Designing a minibinder against AmmeMemoRadiSam system protein A

The target is AmmeMemoRadiSam system protein A from Oceanispirochaeta, or possibly one domain of it.

Target sequence: MGDLDLNHKEQEGLLDWVHAVIGVAFGHPEPVTPDFLREMPRCAVFVTLHLKGELRGCIGYMQSDKKLEEALRDAGESAAFKDYRFNPLSENEWNDIEVEVSLLSPMEEISGPDELIMGEHGALLAARGRQGLFLPQVASEQNWDRNSFMNQLCRKAGLPSDFWKKDSYTLYRFSARVYSLPILDEKYTD

Starting binder sequence: MDEERLKKFIEKAEEKAKEHPGAKVKHVFENRFDGDDFLVAIIKLENGEVLFASDNPDGEVPINPY

This is the structural model for those sequences.
Amino acid sequence: MGDLDLNHKEQEGLLDWVHAVIGVAFGHPEPVTPDFLREMPRCAVFVTLHLKGELRGCIGYMQSDKKLEEALRDAGESAAFKDYRFNPLSENEWNDIEVEVSLLSPMEEISGPDELIMGEHGALLAARGRQGLFLPQVASEQNWDRNSFMNQLCRKAGLPSDFWKKDSYTLYRFSARVYSLPILDEKYTD
Amino acid sequence: MDEERLKKFIEKAEEKAKEHPGAKVKHVFENRFDGDDFLVAIIKLENGEVLFASDNPDGEVPINPY
Repeated sequence: MGDLDLNHKEQEGLLDWVHAVIGVAFGHPEPVTPDFLREMPRCAVFVTLHLKGELRGCIGYMQSDKKLEEALRDAGESAAFKDYRFNPLSENEWNDIEVEVSLLSPMEEISGPDELIMGEHGALLAARGRQGLFLPQVASEQNWDRNSFMNQLCRKAGLPSDFWKKDSYTLYRFSARVYSLPILDEKYTD
Repeated sequence: MDEERLKKFIEKAEEKAKEHPGAKVKHVFENRFDGDDFLVAIIKLENGEVLFASDNPDGEVPINPY
């Protein structure tokens, strides 16, 4: 179902639709939901926004009982207006924003970091009543090896960076179908 | 953390787990989004997949993954 079912026109339509949904906050018309999107199965979703190549927001939902279109609408709006690291998106920024959509596979528990492939898998670490999560493309963008990824994942959870070497934790992995414009050669991975 | 809130949330998570044969609540943690704290539970299914429960009014689990 994921990106194997979406041709380039559908991928562009998806990304253009999320961009237009965000634009409603500035008075732009409500976009028509594409038929293919209405028929897609539910999954965990993230919307990532870049402005001039730099992260401008990224919010998503690890669980969505909503239809996929509703979850993507909420994620796009949240990435634009509710990411605490950034001021709410302005209309001038919206004109130049680059939209990326990530659709996640189901998470599965793994026995340890050796089961992670950097750039292919994201992970959620749970320990001590805390959690941290990174999408797979984060490791690629930062050029992290596995040790660096685990250190940063602990920090993301609010734990000491070496926590995973010293204490018990549970680790989950997942993969993501990542769509971004322009639709590029297969050699671009995130 | 409000002990009664936590107790009620664990009961909610266990009820959600009962909807799935063999599922178990594995972890309960506090998360933060948009200035609000909320509780999250990870529910492990028999097939190895994971579900979440949260005490958000709509059951959503928002995350900042960067």

All structures and effects described here are predictions from a structural model and have not been verified by measurement.

The first variant changes H to N at position 27 and E to R at position 30, both in the binder's first strand. It is expected to be a much stronger binder than the starting design, and becomes the template for further mutations. The histidine lay against the target's A126 and T170, with a hydrogen bond to T170. Asparagine, whose amide can both donate and accept hydrogen bonds, keeps these contacts and adds a bond to Y172. At position 30, a faint touch on the target's G129 becomes a backbone-to-backbone hydrogen bond, and the binder's K26 gains a salt bridge with the target's E109. The whole strand seems better seated, though neither mutation can be credited alone.

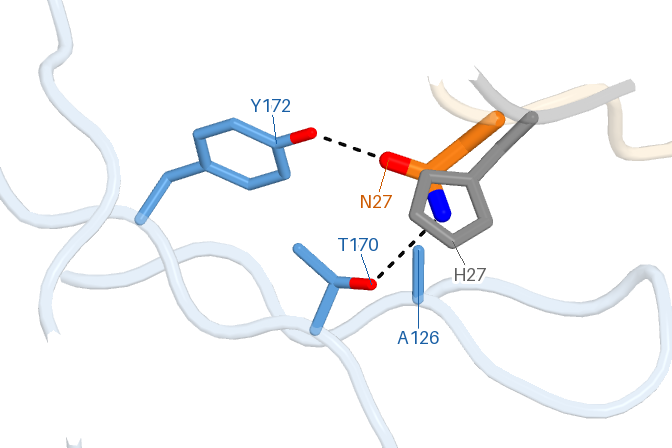
H to N at position 27 beside the target's A126, T170 and Y172, with the old side chain in gray, the new one in orange and target residues in blue. Throughout, dashed lines are the polar contacts of just the one model drawn; some don't hold up in repeat predictions, and the text doesn't count them.

Changing N back to H at position 27, together with F to L at position 33, gives a variant that scores far below the template. The restored histidine still bonds to both T170 and Y172 of the target, so little visibly changes there. Farther along the strand, the phenylalanine covered the target's I59, S78 and K82, whereas the smaller leucine reaches only I59. That lost coverage is a plausible cause, although the histidine may contribute. The template keeps N27 and F33.

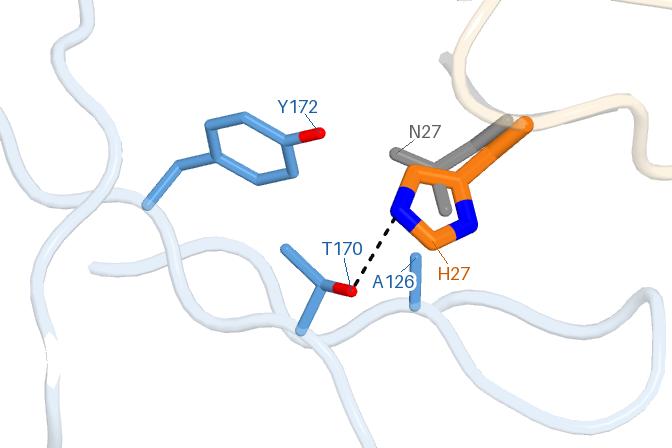
N to H at position 27, with the target's A126, T170 and Y172.

With F to W at position 52 and N to M at position 64, the design is predicted to bind more weakly, and neither mutation is kept. In the third strand, tryptophan touches the same target residues as phenylalanine (M62, Q63, M107 and L124) but loses a backbone hydrogen bond to Q63. In the terminal loop, the binder's N64 used its side chain to bond with the target's D83, R85 and K156. Methionine rests against I59, Y84 and R85 but cannot replace those polar links. Either loss could account for the drop.

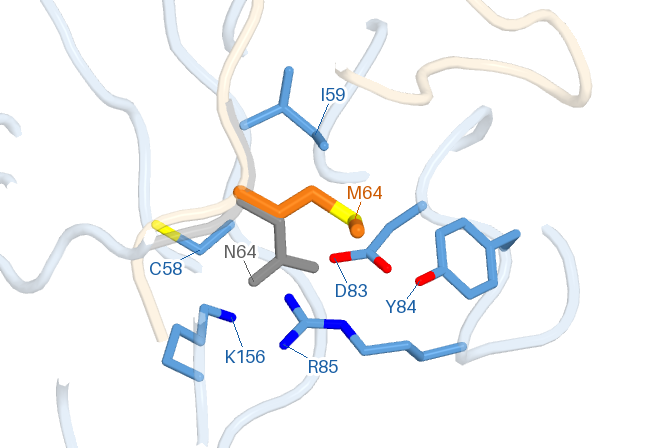
N to M at position 64, with the target's C58, I59, D83, Y84, R85 and K156.

The next pair, L to S at position 51 and N to R at position 64, is expected to hurt, so the template stands. Serine makes a hydrogen bond to the target's Q63, which leucine only grazed. Arginine forms a salt bridge with the target's D83, but gives up asparagine's side-chain hydrogen bonds and puts a positive charge beside the target's R85. A small, neutral amide may suit this patch of mixed charges better than either long replacement, though neither was tested alone.

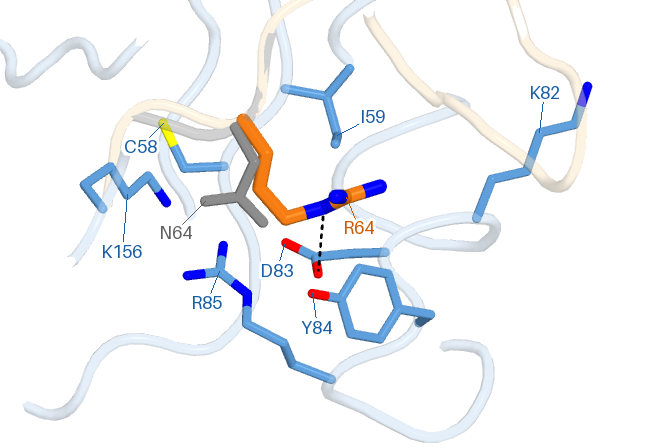
N to R at position 64, with the target's C58, I59, K82, D83, Y84, R85 and K156.

Predicted affinity is lower with K to E at position 44 and E to A at position 60. The lysine, in the second strand, formed a salt bridge with the target's E109, and glutamate turns that into a meeting of like charges. The loop residue E60 paired with the target's K66 while sitting close to the acidic D74. Alanine keeps the contact with the target's Y61 and removes both the attraction and the repulsion. Losing two salt bridges probably outweighs any relief, and the variant is set aside.

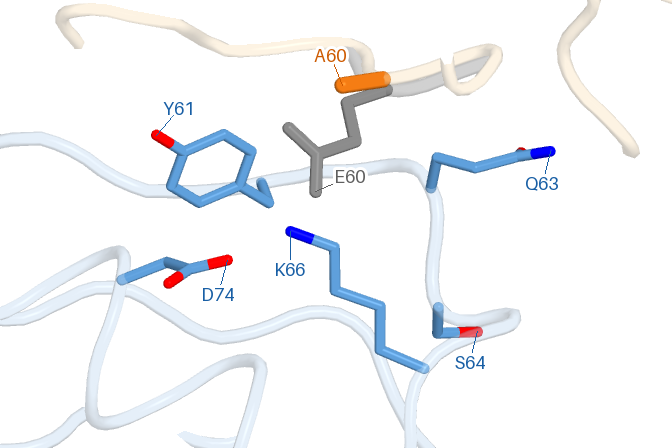
E to A at position 60, with the target's Y61, Q63, S64, K66 and D74.

A single mutation, R to H at position 30, leaves predicted affinity about the same. Both residues make the same hydrogen bond to the target's G129. It runs from backbone to backbone, which would explain why this side-chain swap matters so little. Arginine stays in the template.

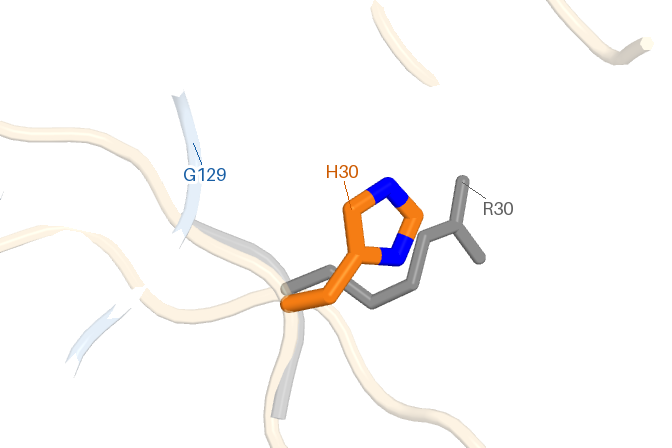
R to H at position 30, with the target's G129.

P to A at position 65, in the terminal loop, is predicted to bind more tightly. Proline sat against the target's F46, C58 and L135, and alanine retains F46 and L135. Its neighbors gain contacts, the binder's I63 with the target's Q131 and the binder's N64 with the target's R85. Farther away, the binder's K26 picks up the target's T170, while its F52 stops packing against Q63. Removing the rigid proline ring may let the tail settle more comfortably. This variant becomes the template.

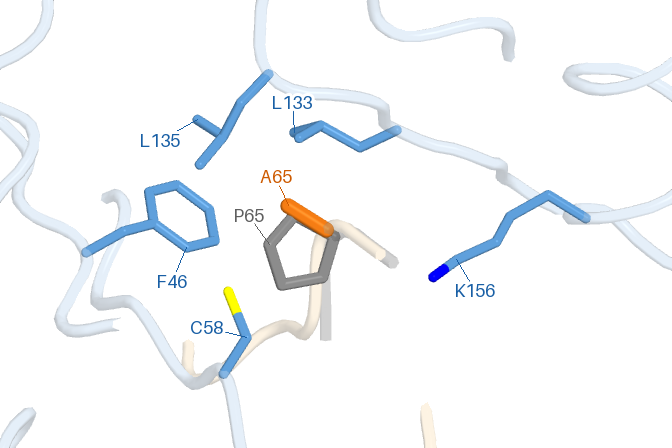
P to A at position 65, with the target's F46, C58, L133, L135 and K156.

Combining F to H at position 29 with I to T at position 42 is expected to make a much weaker binder. The phenylalanine lay across the target's G129, R130 and Q131, while the smaller, more polar histidine only brushes G129 and Q131. Threonine still meets the target's Y172, as isoleucine did in the second strand. The binder's K26 also loses the target's E109 and T170, and its N27 loses A126. New backbone bonds appear elsewhere, but apparently do not make up for a loosened first strand. Both mutations are dropped.

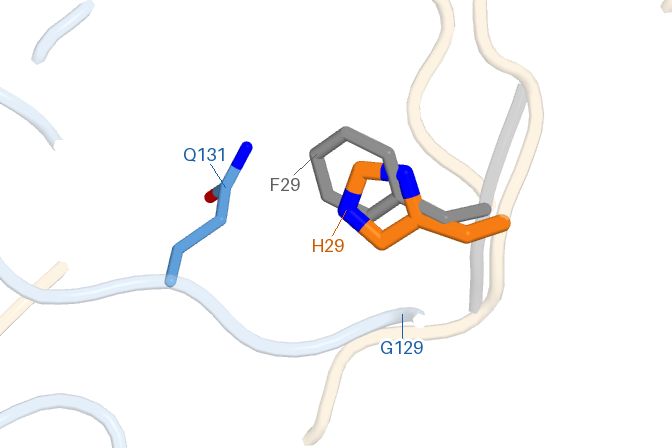
F to H at position 29, with the old binder laid onto the new pose and the target's G129 and Q131 drawn.

Another variant at these sites, F to Q at position 29 and I to F at position 42, scores below the template and is not kept. Glutamine touches the target's G129 and hydrogen bonds to Q131, but no longer covers R130. The new phenylalanine reaches the target's A126 as well as Y172, while the binder's N27 loses its contact with A126 and its bond to T170. The ring at 42 may be crowding the first strand, or that strand may depend on the broad hydrophobic face of F29.

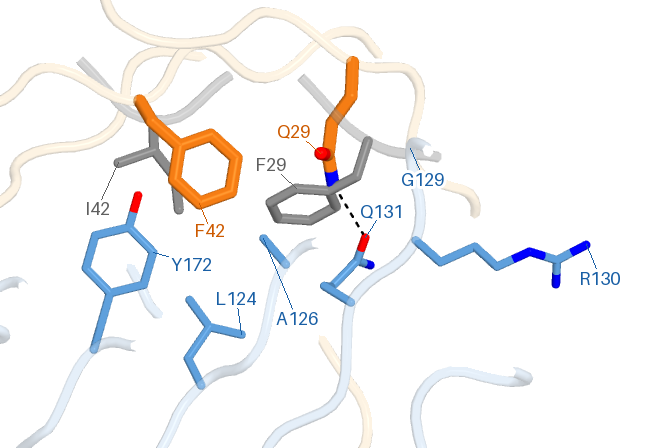
F to Q at position 29 and I to F at position 42, with the target's L124, A126, G129, R130, Q131 and Y172.

K to R at position 12, in the helix, and N to Y at position 56, in a loop, are together expected to help. Neither position has a lasting contact with the target before or after, so direct contacts do not explain the result. Elsewhere, the binder's A65 gains the target's L133 and F134 and a backbone hydrogen bond with L135, while its F52 loses L124. An indirect effect on the binder's shape is possible. Both mutations join the template.

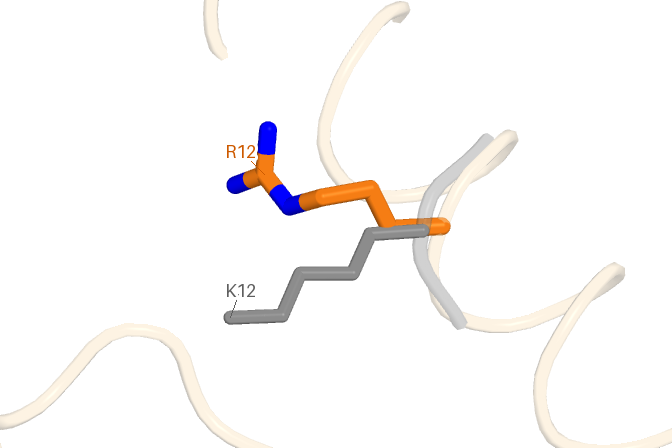
K to R at position 12, with no target residue close enough to be drawn.

L to F at position 51 scores about level with the template, which stays as it is. Both side chains only skim the target's Q63, so the larger ring seems to have little to engage. The neighboring binder residue V50 gains a contact with the target's M107, with no evident benefit.

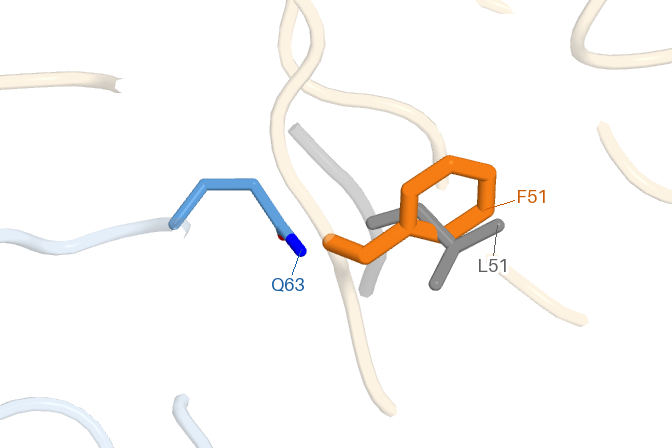
L to F at position 51, with the target's Q63.

P to I at position 62, paired with Y to W at position 66, is predicted to bind far more weakly and is discarded. The variant cannot be placed reliably on the target, so only the old contacts can be described. The proline, in the fourth strand, rested on the target's Y61. The terminal tyrosine nestled among the target's T48, H50, L55, C58, L135, V138 and E141, with hydrogen bonds to E100 and E141. Tryptophan is bulkier and lacks the hydroxyl, so it may fit this pocket poorly, but losing the proline could also matter.

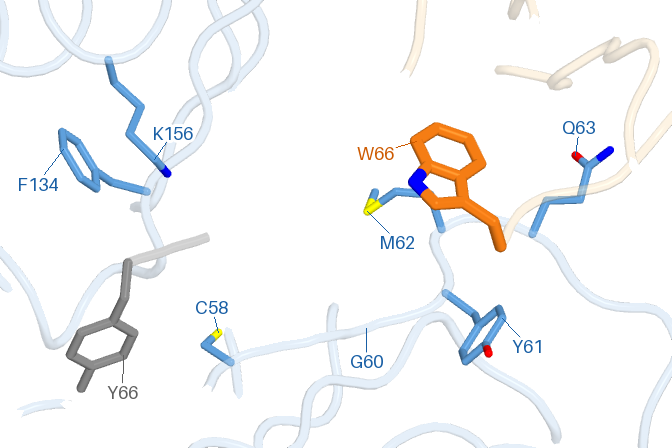
Y to W at position 66, with the variant laid onto the earlier design's pose and the target's C58, G60, Y61, M62, Q63, F134 and K156 drawn.

With K to L at position 26 and I to F at position 42, predicted affinity is much lower. The lysine had a salt bridge with the target's E109 and lay against T170, whereas uncharged leucine makes only glancing contact with E109 and Y172. Phenylalanine keeps the target's Y172 and adds L124. The missing charge pair is a likely cost, though phenylalanine at 42 has now appeared in two lower-scoring variants and may share the blame. The template retains K26 and I42.

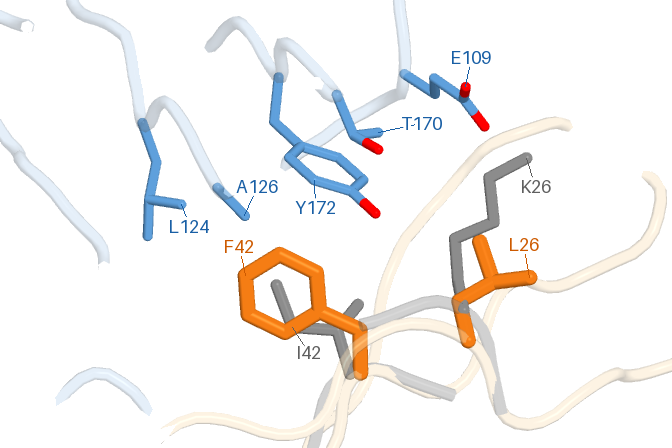
I to F at position 42 and K to L at position 26, with the target's E109, L124, A126, T170 and Y172.

K to R at position 16, combined with L to F at position 51, makes no appreciable difference to predicted binding. The helix lysine was at the fringe of the target's Q63, and arginine has no persistent contact at all. Phenylalanine again just grazes Q63. Both sites appear peripheral, and the template is unchanged.

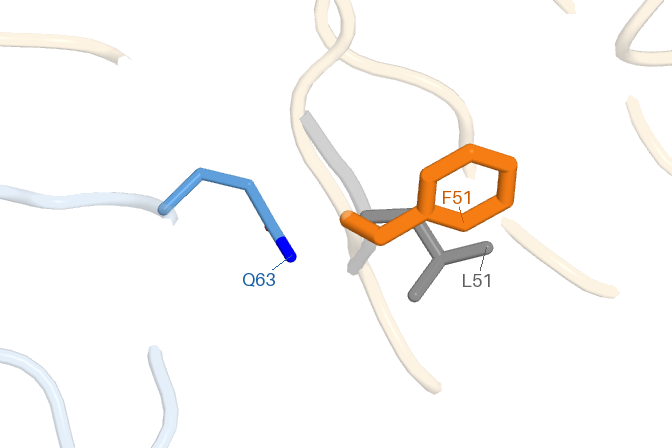
L to F at position 51, with the target's Q63.

A variant with V to F at position 61 and A to L at position 65 scores far below the template and is not adopted. In the fourth strand, valine made backbone hydrogen bonds with the target's M62 and Q63, and phenylalanine keeps only the bond and packing with M62. Leucine gains the target's C58 but loses F134, and its backbone bonds to C58 and R85 instead of L135. The binder's I63 also loses the target's Q131, suggesting that the added bulk shifts the tail.

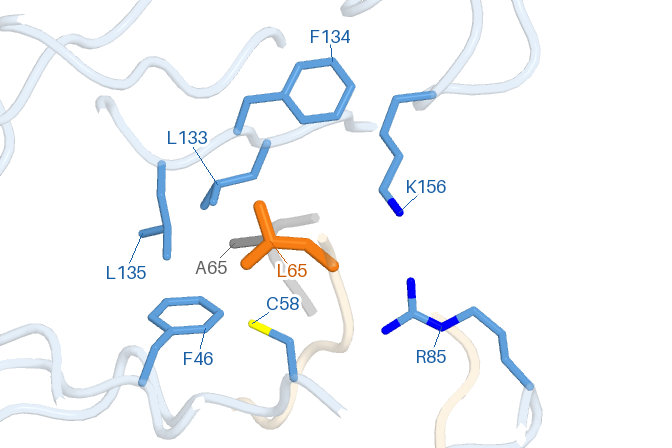
A to L at position 65, with the target's F46, C58, R85, L133, F134, L135 and K156.

On its own, A to L at position 65 is expected to hurt badly, so alanine stays. The same exchange of backbone partners occurs, from the target's L135 to C58 and R85. The binder's I63 loses its packing with the target's Q131 and L133, and its N64 no longer rests on R85. Leucine is thus enough for a large drop without the mutation at 61. Since alanine also outscored proline, this site seems to favor a small side chain that lets the backbone approach L135.

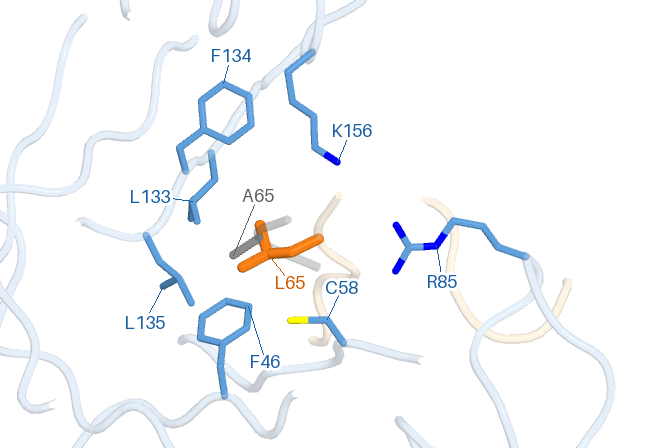
A to L at position 65 as a single mutation, with the target's F46, C58, R85, L133, F134, L135 and K156.

L to I at position 51 is expected to bind about as tightly as the template. Isoleucine, like leucine and phenylalanine, hardly reaches the target's Q63. The binder's V50 gains the target's M107 and its Y66 gains Q137, but these additions do not shift the outcome, and leucine is retained.

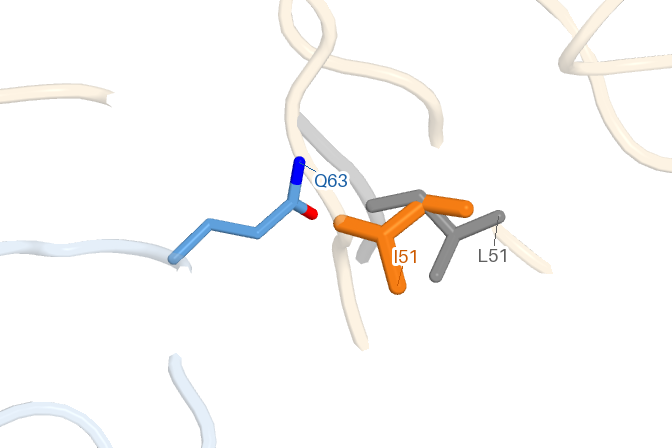
L to I at position 51, with the target's Q63.

The best design overall carries H to N at position 27, E to R at position 30, P to A at position 65, K to R at position 12 and N to Y at position 56. It is expected to be a much stronger binder than the starting design, and its interface is modelled with confidence.

Final binder sequence: MDEERLKKFIERAEEKAKEHPGAKVKNVFRNRFDGDDFLVAIIKLENGEVLFASDYPDGEVPINAY

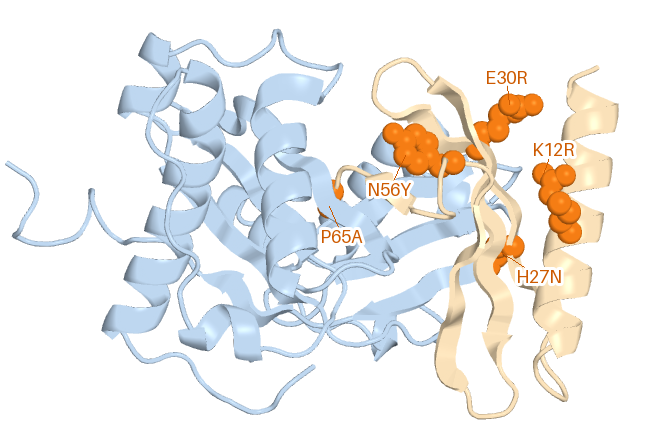
The whole final complex, with the target in pale blue, the binder in pale orange and the side chains that differ from the start as orange spheres.

Against this target, the predictions favor a closely fitted binder tail. V61 and I63 pair their backbones with the target's stretch from G60 to Q63, and I63 adds hydrophobic packing on the target's F46, M62 and L133. Position 64 appears to suit a compact, neutral hydrogen bonder such as asparagine. The clearest preference, supported by single mutations, is for a small residue at 65, with alanine ahead of proline and far ahead of leucine. Tyrosine at 66 offers both a ring for its pocket and a hydroxyl for the target's E100 and E141.

In the rest of the binder, the evidence comes from paired mutations and is less certain. The predictions favor phenylalanines at 29 and 33 to cover the target's G129 to Q131 and its I59, S78 and K82, and a hydrogen-bonding asparagine at 27 for T170 and Y172. They also favor isoleucine at 42, phenylalanine at 52, lysines at 26 and 44 facing the target's E109, and glutamate at 60 facing its K66. Position 30 accepts arginine or histidine, and 51 accepts several hydrophobic residues. The changes to avoid are added bulk in the tail, smaller or more polar replacements for the first strand's phenylalanines, and broken charge pairs.